# Nanobody changes against an XRE family transcriptional regulator

The nanobody covers a mostly helical surface of an XRE family transcriptional regulator from Bacillota. Two stretches of the target chain form this surface, where lysines and acidic residues surround a nonpolar patch of isoleucine, alanine, phenylalanine and leucine. All structures and binding effects here are computational predictions, and none comes from an experiment.

Target sequence, possibly one domain of the protein: MQVYIDLENLLKEKNISKNKVCEACKLQRTQLNNYCKNKVSRIDLTILAKLCDFLECSPNDILKLK

Starting nanobody sequence: QVQLVESGGGLVQAGGSLRLSCAASGYTFSRGNAGWYRQAPGKERELVAGIYGILGTTYYADSVKGRFTISRDNAKNTVYLQMNSLKPEDTAVYYCAAERLTRGSYYYWGQGTQVTVSS

Residues are numbered sequentially along each chain, without an antibody numbering scheme. The binder reaches the target through its three variable loops, CDR1, CDR2 and CDR3. Each candidate is built on and compared with the template, meaning the best design so far, which is initially the starting nanobody.

## Candidate 1: Y59L

The predicted affinity conferred by Y59L trails that of the template by a wide margin. Binder Y59, in CDR2, packs against target E23, whereas the leucine variant has no reliable bound pose. A flat aromatic ring may cover the glutamate's carbon chain in a way that a shorter, branched side chain cannot. The change is dropped.

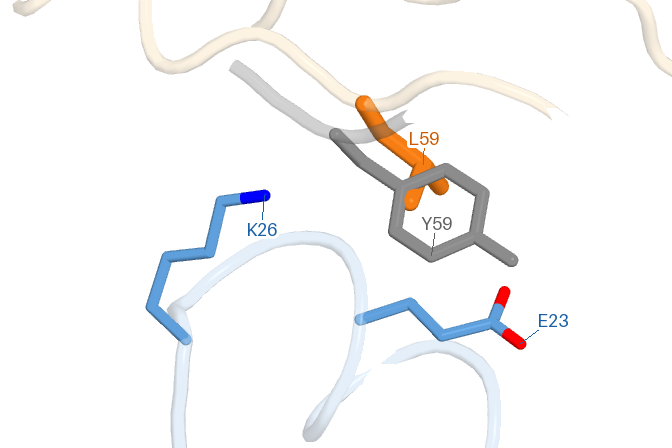
Y59L near target E23 and K26, with the old side chain in gray, the new one in orange and target residues in blue. These views use one predicted model apiece and draw its polar contacts as dashes; the description keeps to bonds found in a majority of the models.

## Candidate 2: N33F and E99Q

Entry note: the N33F/E99Q variant is predicted to bind much less tightly than the template. Binder N33, in CDR1, packs against target F54 and hydrogen-bonds to its backbone. Binder E99, in CDR3, forms a salt bridge with target K20.

Phenylalanine cannot supply that side-chain hydrogen bond, and glutamine lacks the negative charge. Either loss could matter, but the complex is too uncertain to tell which. Neither change is kept.

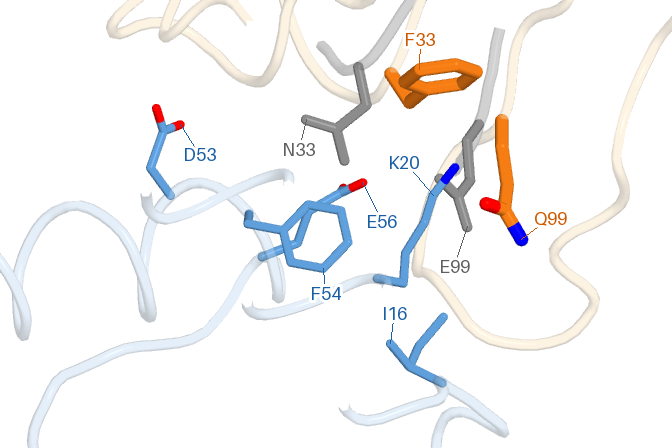
N33F and E99Q with target I16, K20, D53, F54 and E56.

## Candidate 3: I54L and S105R

Following I54L and S105R, the modelled complex shows impaired binding. In CDR2, binder L54 retains the backbone hydrogen bond that I54 makes to target D53. In CDR3, R105 retains the serine's backbone bond to target K14 and adds packing on target I16. Binder Y52 also gains packing on target K20.

These contacts do not explain the decline. Arginine may be unwelcome near the target's lysines, or leucine may suit the CDR2 loop less well. The template stays.

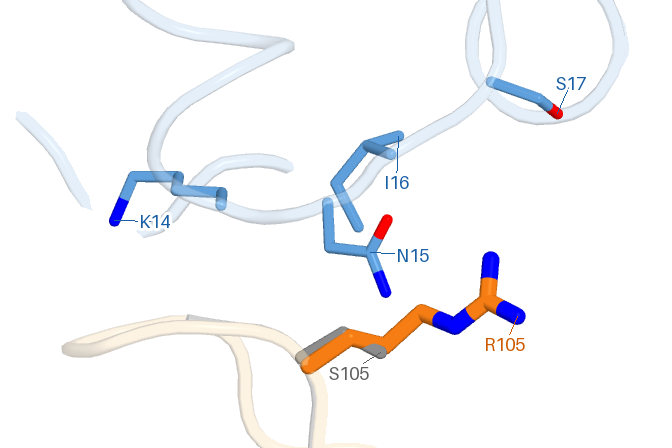
S105R beside target K14, N15, I16 and S17.

## Candidate 4: N33H

The computed binding call for N33H is a gain. Binder H33 preserves the asparagine's packing on target F54 and its hydrogen bond to that residue's backbone, while adding a hydrogen bond to target E56. Histidine's ring offers a flat face and two nitrogens, which plausibly suits a spot where an aromatic residue lies near an acid.

Elsewhere, binder T57 gains packing on target K50, and binder G104 forms a backbone bond with target K14. Binder L101 loses its backbone bonds to target K14 and E56, and T102 loses its backbone bond to K14. The predicted gain thus comes with some rearrangement of CDR3. N33H is carried forward in the new template.

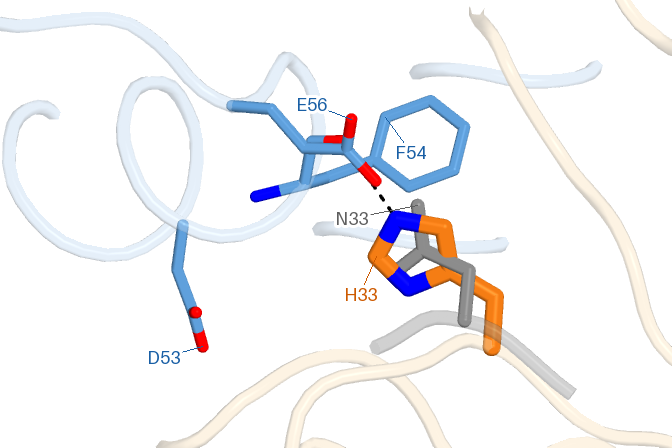
N33H with target D53, F54 and E56.

## Candidate 5: T58I

The predicted affinity conferred by T58I roughly equals that of the template. In this template, binder CDR2 residue T58 only grazes target K26, and isoleucine does the same. Both side chains branch at their first carbon, so the result suggests that the shape is preserved and the hydroxyl is dispensable. The template keeps T58.

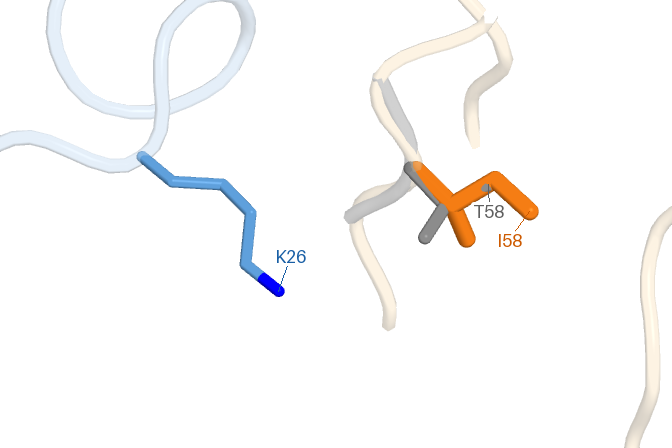
T58I beside target K26.

## Candidate 6: L101R

Entry note: the L101R variant is expected to bind far less tightly than the template. Binder L101, in CDR3, rests against target I16, F54, L55 and E56. With arginine, no dependable pose emerges. Despite the nearby glutamate, this site is mostly nonpolar, and burying a long charged side chain here is probably costly. Leucine stays.

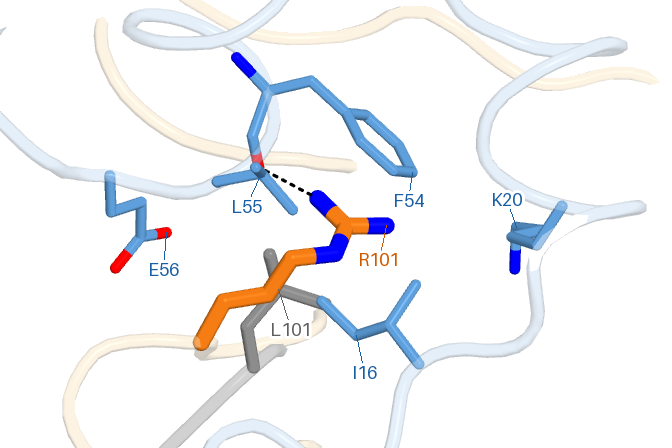
L101R among target I16, K20, F54, L55 and E56.

## Candidate 7: T57N and Y107E

Following T57N and Y107E, the complex shows severely impaired binding in the prediction. In the template, binder CDR2 residue T57 packs against target C25, K26 and K50, and CDR3 residue Y107 hydrogen-bonds to target K20.

Glutamate could in principle pair with that lysine, but the variant cannot be placed on the target with confidence. This candidate alone does not separate the two changes, and both are dropped.

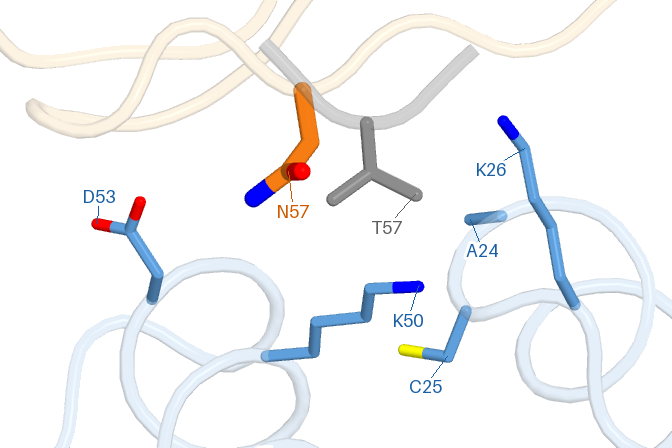
T57N near target A24, C25, K26, K50 and D53.

## Candidate 8: L101F and Y107W

The predicted binding call for L101F with Y107W is a loss. Binder F101 still packs on target I16, F54 and E56 and makes backbone bonds to K14 and E56, but it no longer contacts target L55. Binder W107 packs on target K20 in place of the tyrosine's hydrogen bond.

Binder T57 also loses its packing on target K50, and G104 its bond with target K14. The larger rings may shift how the loops sit, though neither can be singled out. The template stands.

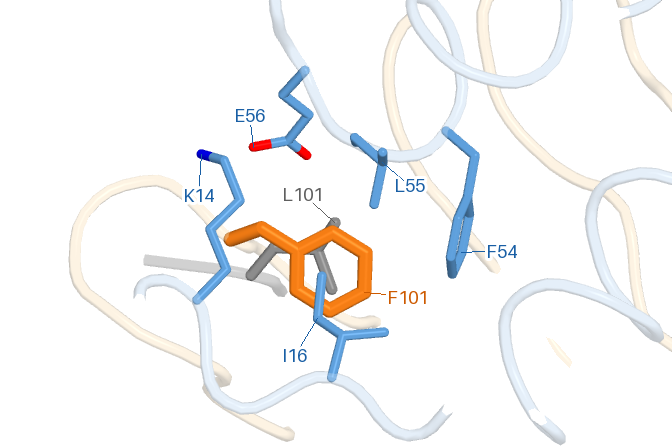
L101F with target K14, I16, F54, L55 and E56.

## Candidate 9: T58G

The computed affinity conferred by T58G falls far behind that of the template. Binder residue 58 has only marginal contact with target K26 before and after, so the contacts offer no explanation. Since isoleucine is tolerated here, a branched side chain may help hold the binder's strand in shape, while glycine leaves it too flexible. T58 is retained.

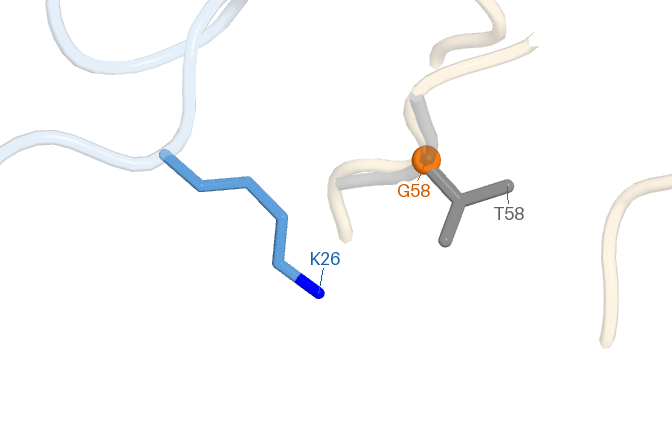
T58G beside target K26.

## Candidate 10: I54L and L101F

Entry note: the I54L/L101F variant is predicted to bind less tightly than the template. Binder L54 keeps the backbone bond to target D53. Binder F101 packs on target I16 and F54 and makes backbone bonds to K14 and E56, but gives up leucine's packing on target L55 and E56.

Binder T102 gains hydrogen bonds to target K14 and E56. Meanwhile binder T57 loses its packing on target K50, and binder G104 and Y107 lose their bonds to target K14 and K20, respectively. Both L101F candidates lose contact with target L55, hinting that leucine fits better, although L101F is not tested alone. Neither change is kept.

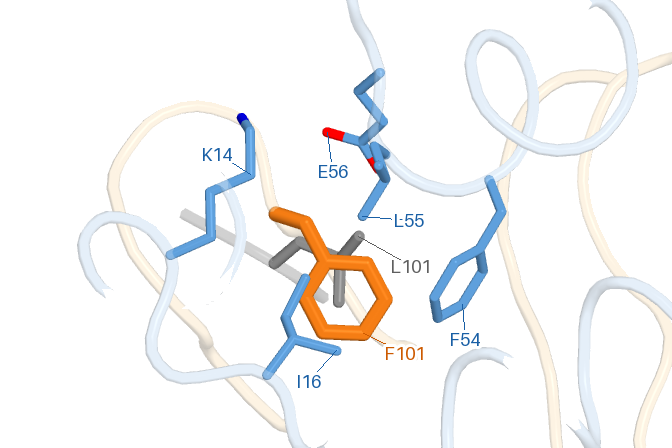
L101F against target K14, I16, F54, L55 and E56.

## Candidate 11: Y52D and L55F

Following Y52D and L55F, the modelled complex shows greatly weakened binding. Both positions lie in CDR2. Binder Y52 hydrogen-bonds to target K20 and packs on target A24 and F54. Binder L55 packs on target A49, K50 and D53, with a backbone bond to D53.

The variant has no trustworthy pose. Aspartate removes a ring from a nonpolar patch, and phenylalanine may be too bulky against the helix, so either could be responsible. Both are dropped.

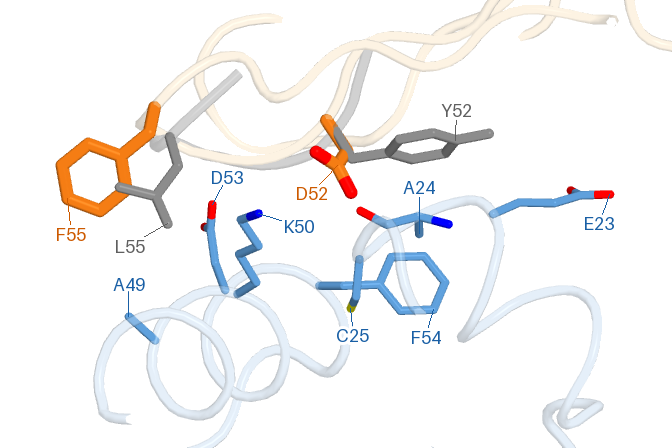
Y52D and L55F laid onto the template's pose, with target E23, A24, C25, A49, K50, D53 and F54.

## Candidate 12: G53D

The predicted binding call for G53D is a large loss. Binder G53, in CDR2, lies close to target D53 with only slight contact, and the aspartate variant yields no convincing complex. Adding a side chain may crowd the loop or strain its backbone, and this one also brings two negative charges together. Glycine stays.

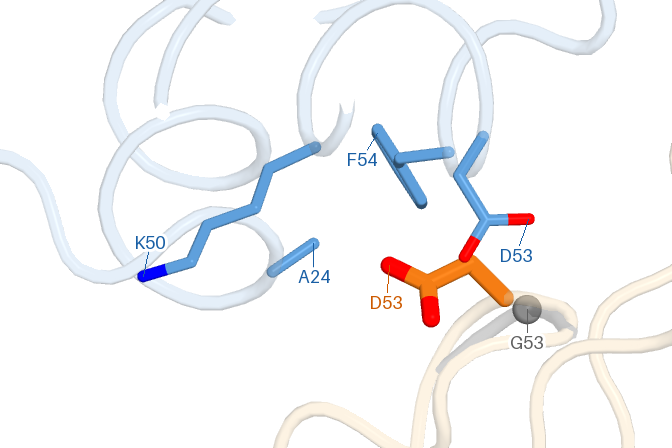
G53D laid onto the template's pose, near target A24, K50, D53 and F54.

## Candidate 13: T57N

The expected affinity conferred by T57N alone is far below that of the template. Binder N57 hydrogen-bonds to the backbone of target A24 but loses threonine's packing on target C25, K26 and K50. Binder L55 also loses contact with target A49.

Threonine's compact, partly nonpolar side chain appears to be worth more here than the new polar bond. This change could by itself account for the outcome of candidate 7, which leaves Y107E unresolved. T57 is retained.

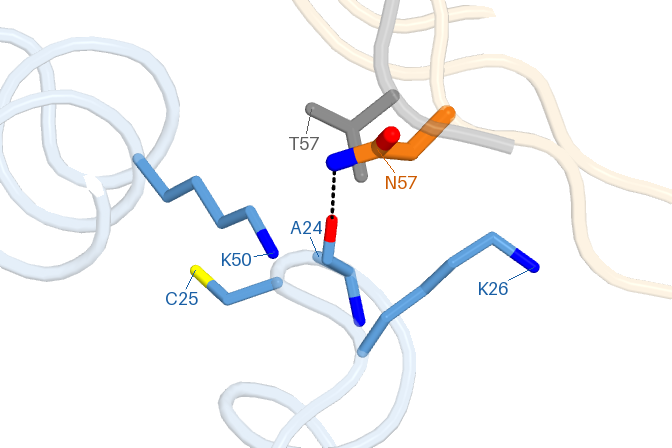
T57N with target A24, C25, K26 and K50.

## Candidate 14: G53H and E99Y

Entry note: the G53H/E99Y variant is computed to bind much less tightly than the template. Where glycine makes little contact, binder H53 hydrogen-bonds to the backbone and side chain of target D53 and packs on D53 and E56. Binder Y99 only brushes target K20 and F54, and the salt bridge is gone.

Binder L101 regains backbone bonds to target K14 and E56, while binder G104 and Y107 lose their bonds to target K14 and K20. The missing salt bridge is a plausible cause, as is the loss of glycine, given the G53D result. The template is unchanged.

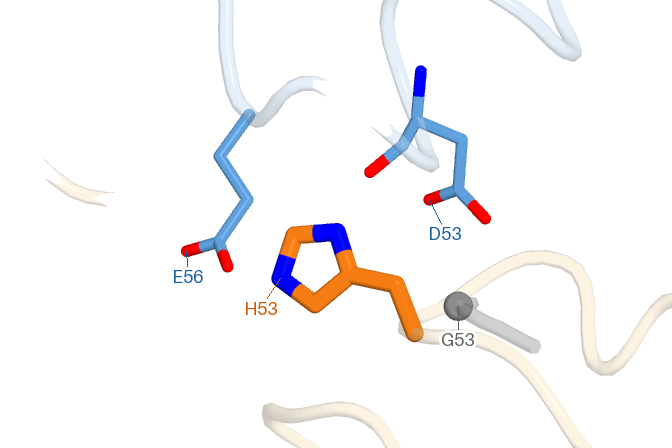
G53H with target D53 and E56.

## Candidate 15: G56F and Y59V

Following G56F and Y59V, predicted binding is sharply impaired. In the template's CDR2, G56 just skims target D53 and Y59 packs on target E23. The variant's position on the target is uncertain. Losing the ring at 59 echoes Y59L, but replacing a loop glycine with phenylalanine could also distort CDR2. Both changes are dropped.

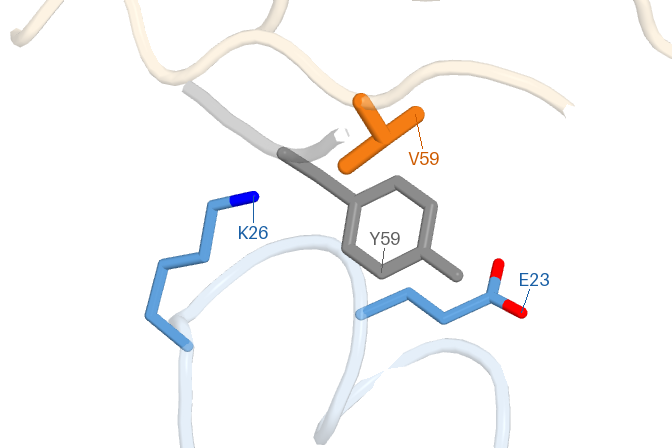
Y59V near target E23 and K26.

## Candidate 16: T102R and S105L

The modelled binding call for T102R with S105L is a gain. In CDR3, neither the template's T102 nor the new R102 holds a steady contact with the target. Binder S105 only grazes target K14, N15 and I16, whereas L105 packs on target K20.

Binder Y52 also gains packing on that lysine, while binder L101 loses its packing on target F54 and Y107 its hydrogen bond to K20. Nonpolar cover for the lysine's carbon chain is a plausible benefit, but a contribution from R102 cannot be excluded. Both changes are carried forward.

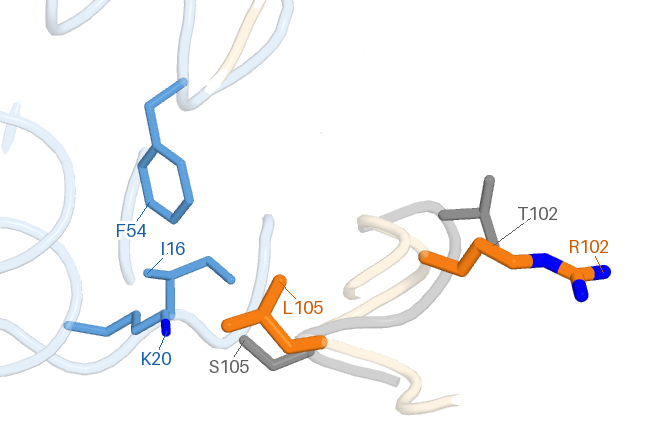
S105L and T102R with target I16, K20 and F54.

## The resulting design

The best design overall carries N33H, T102R and S105L. It is predicted to bind far better than the starting nanobody, and its interface is modelled with confidence.

Final sequence: QVQLVESGGGLVQAGGSLRLSCAASGYTFSRGHAGWYRQAPGKERELVAGIYGILGTTYYADSVKGRFTISRDNAKNTVYLQMNSLKPEDTAVYYCAAERLRRGLYYYWGQGTQVTVSS

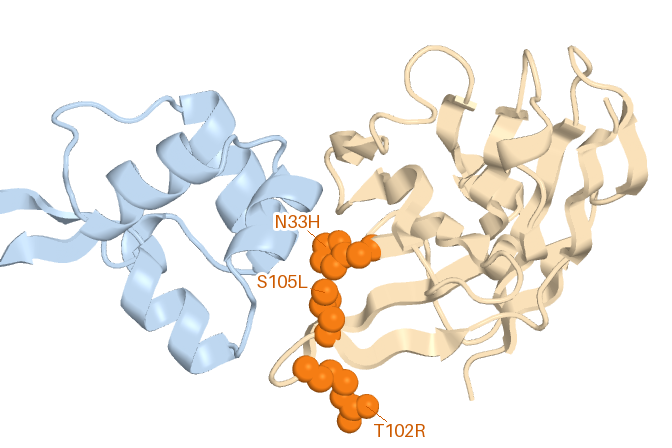
The whole final complex, with the target in pale blue, the binder in pale orange and the side chains that differ from the start as orange spheres.

## What this target wants from a binder

The predictions favor histidine at binder position 33, where it packs on target F54 and hydrogen-bonds to both the F54 backbone and E56. They favor leucine at 101 against target I16 and L55. Around target K20, the best design combines an acid at 99, tyrosine at 52 and leucine at 105, so that both the lysine's charge and its carbon chain have partners. Support for those three comes only from paired changes, as does support for arginine at 102.

In CDR2, the predictions favor glycine at 53, threonine at 57 against target C25, K26 and K50, a branched threonine or isoleucine at 58, and tyrosine at 59 against target E23. Binder I54 and L55 hold target D53 through backbone bonds, with L55 also packing along the helix, and no candidate that replaces either improves the predicted binding.

The clearest changes to avoid are arginine at 101, aspartate at 53, asparagine at 57, glycine at 58 and leucine at 59, each a large predicted loss on its own. Phenylalanine at 101 and removal of the acid at 99 also look unfavorable, with less certainty. Across these candidates, a new hydrogen bond is no guarantee of better predicted binding, especially when existing packing or a salt bridge is lost with it.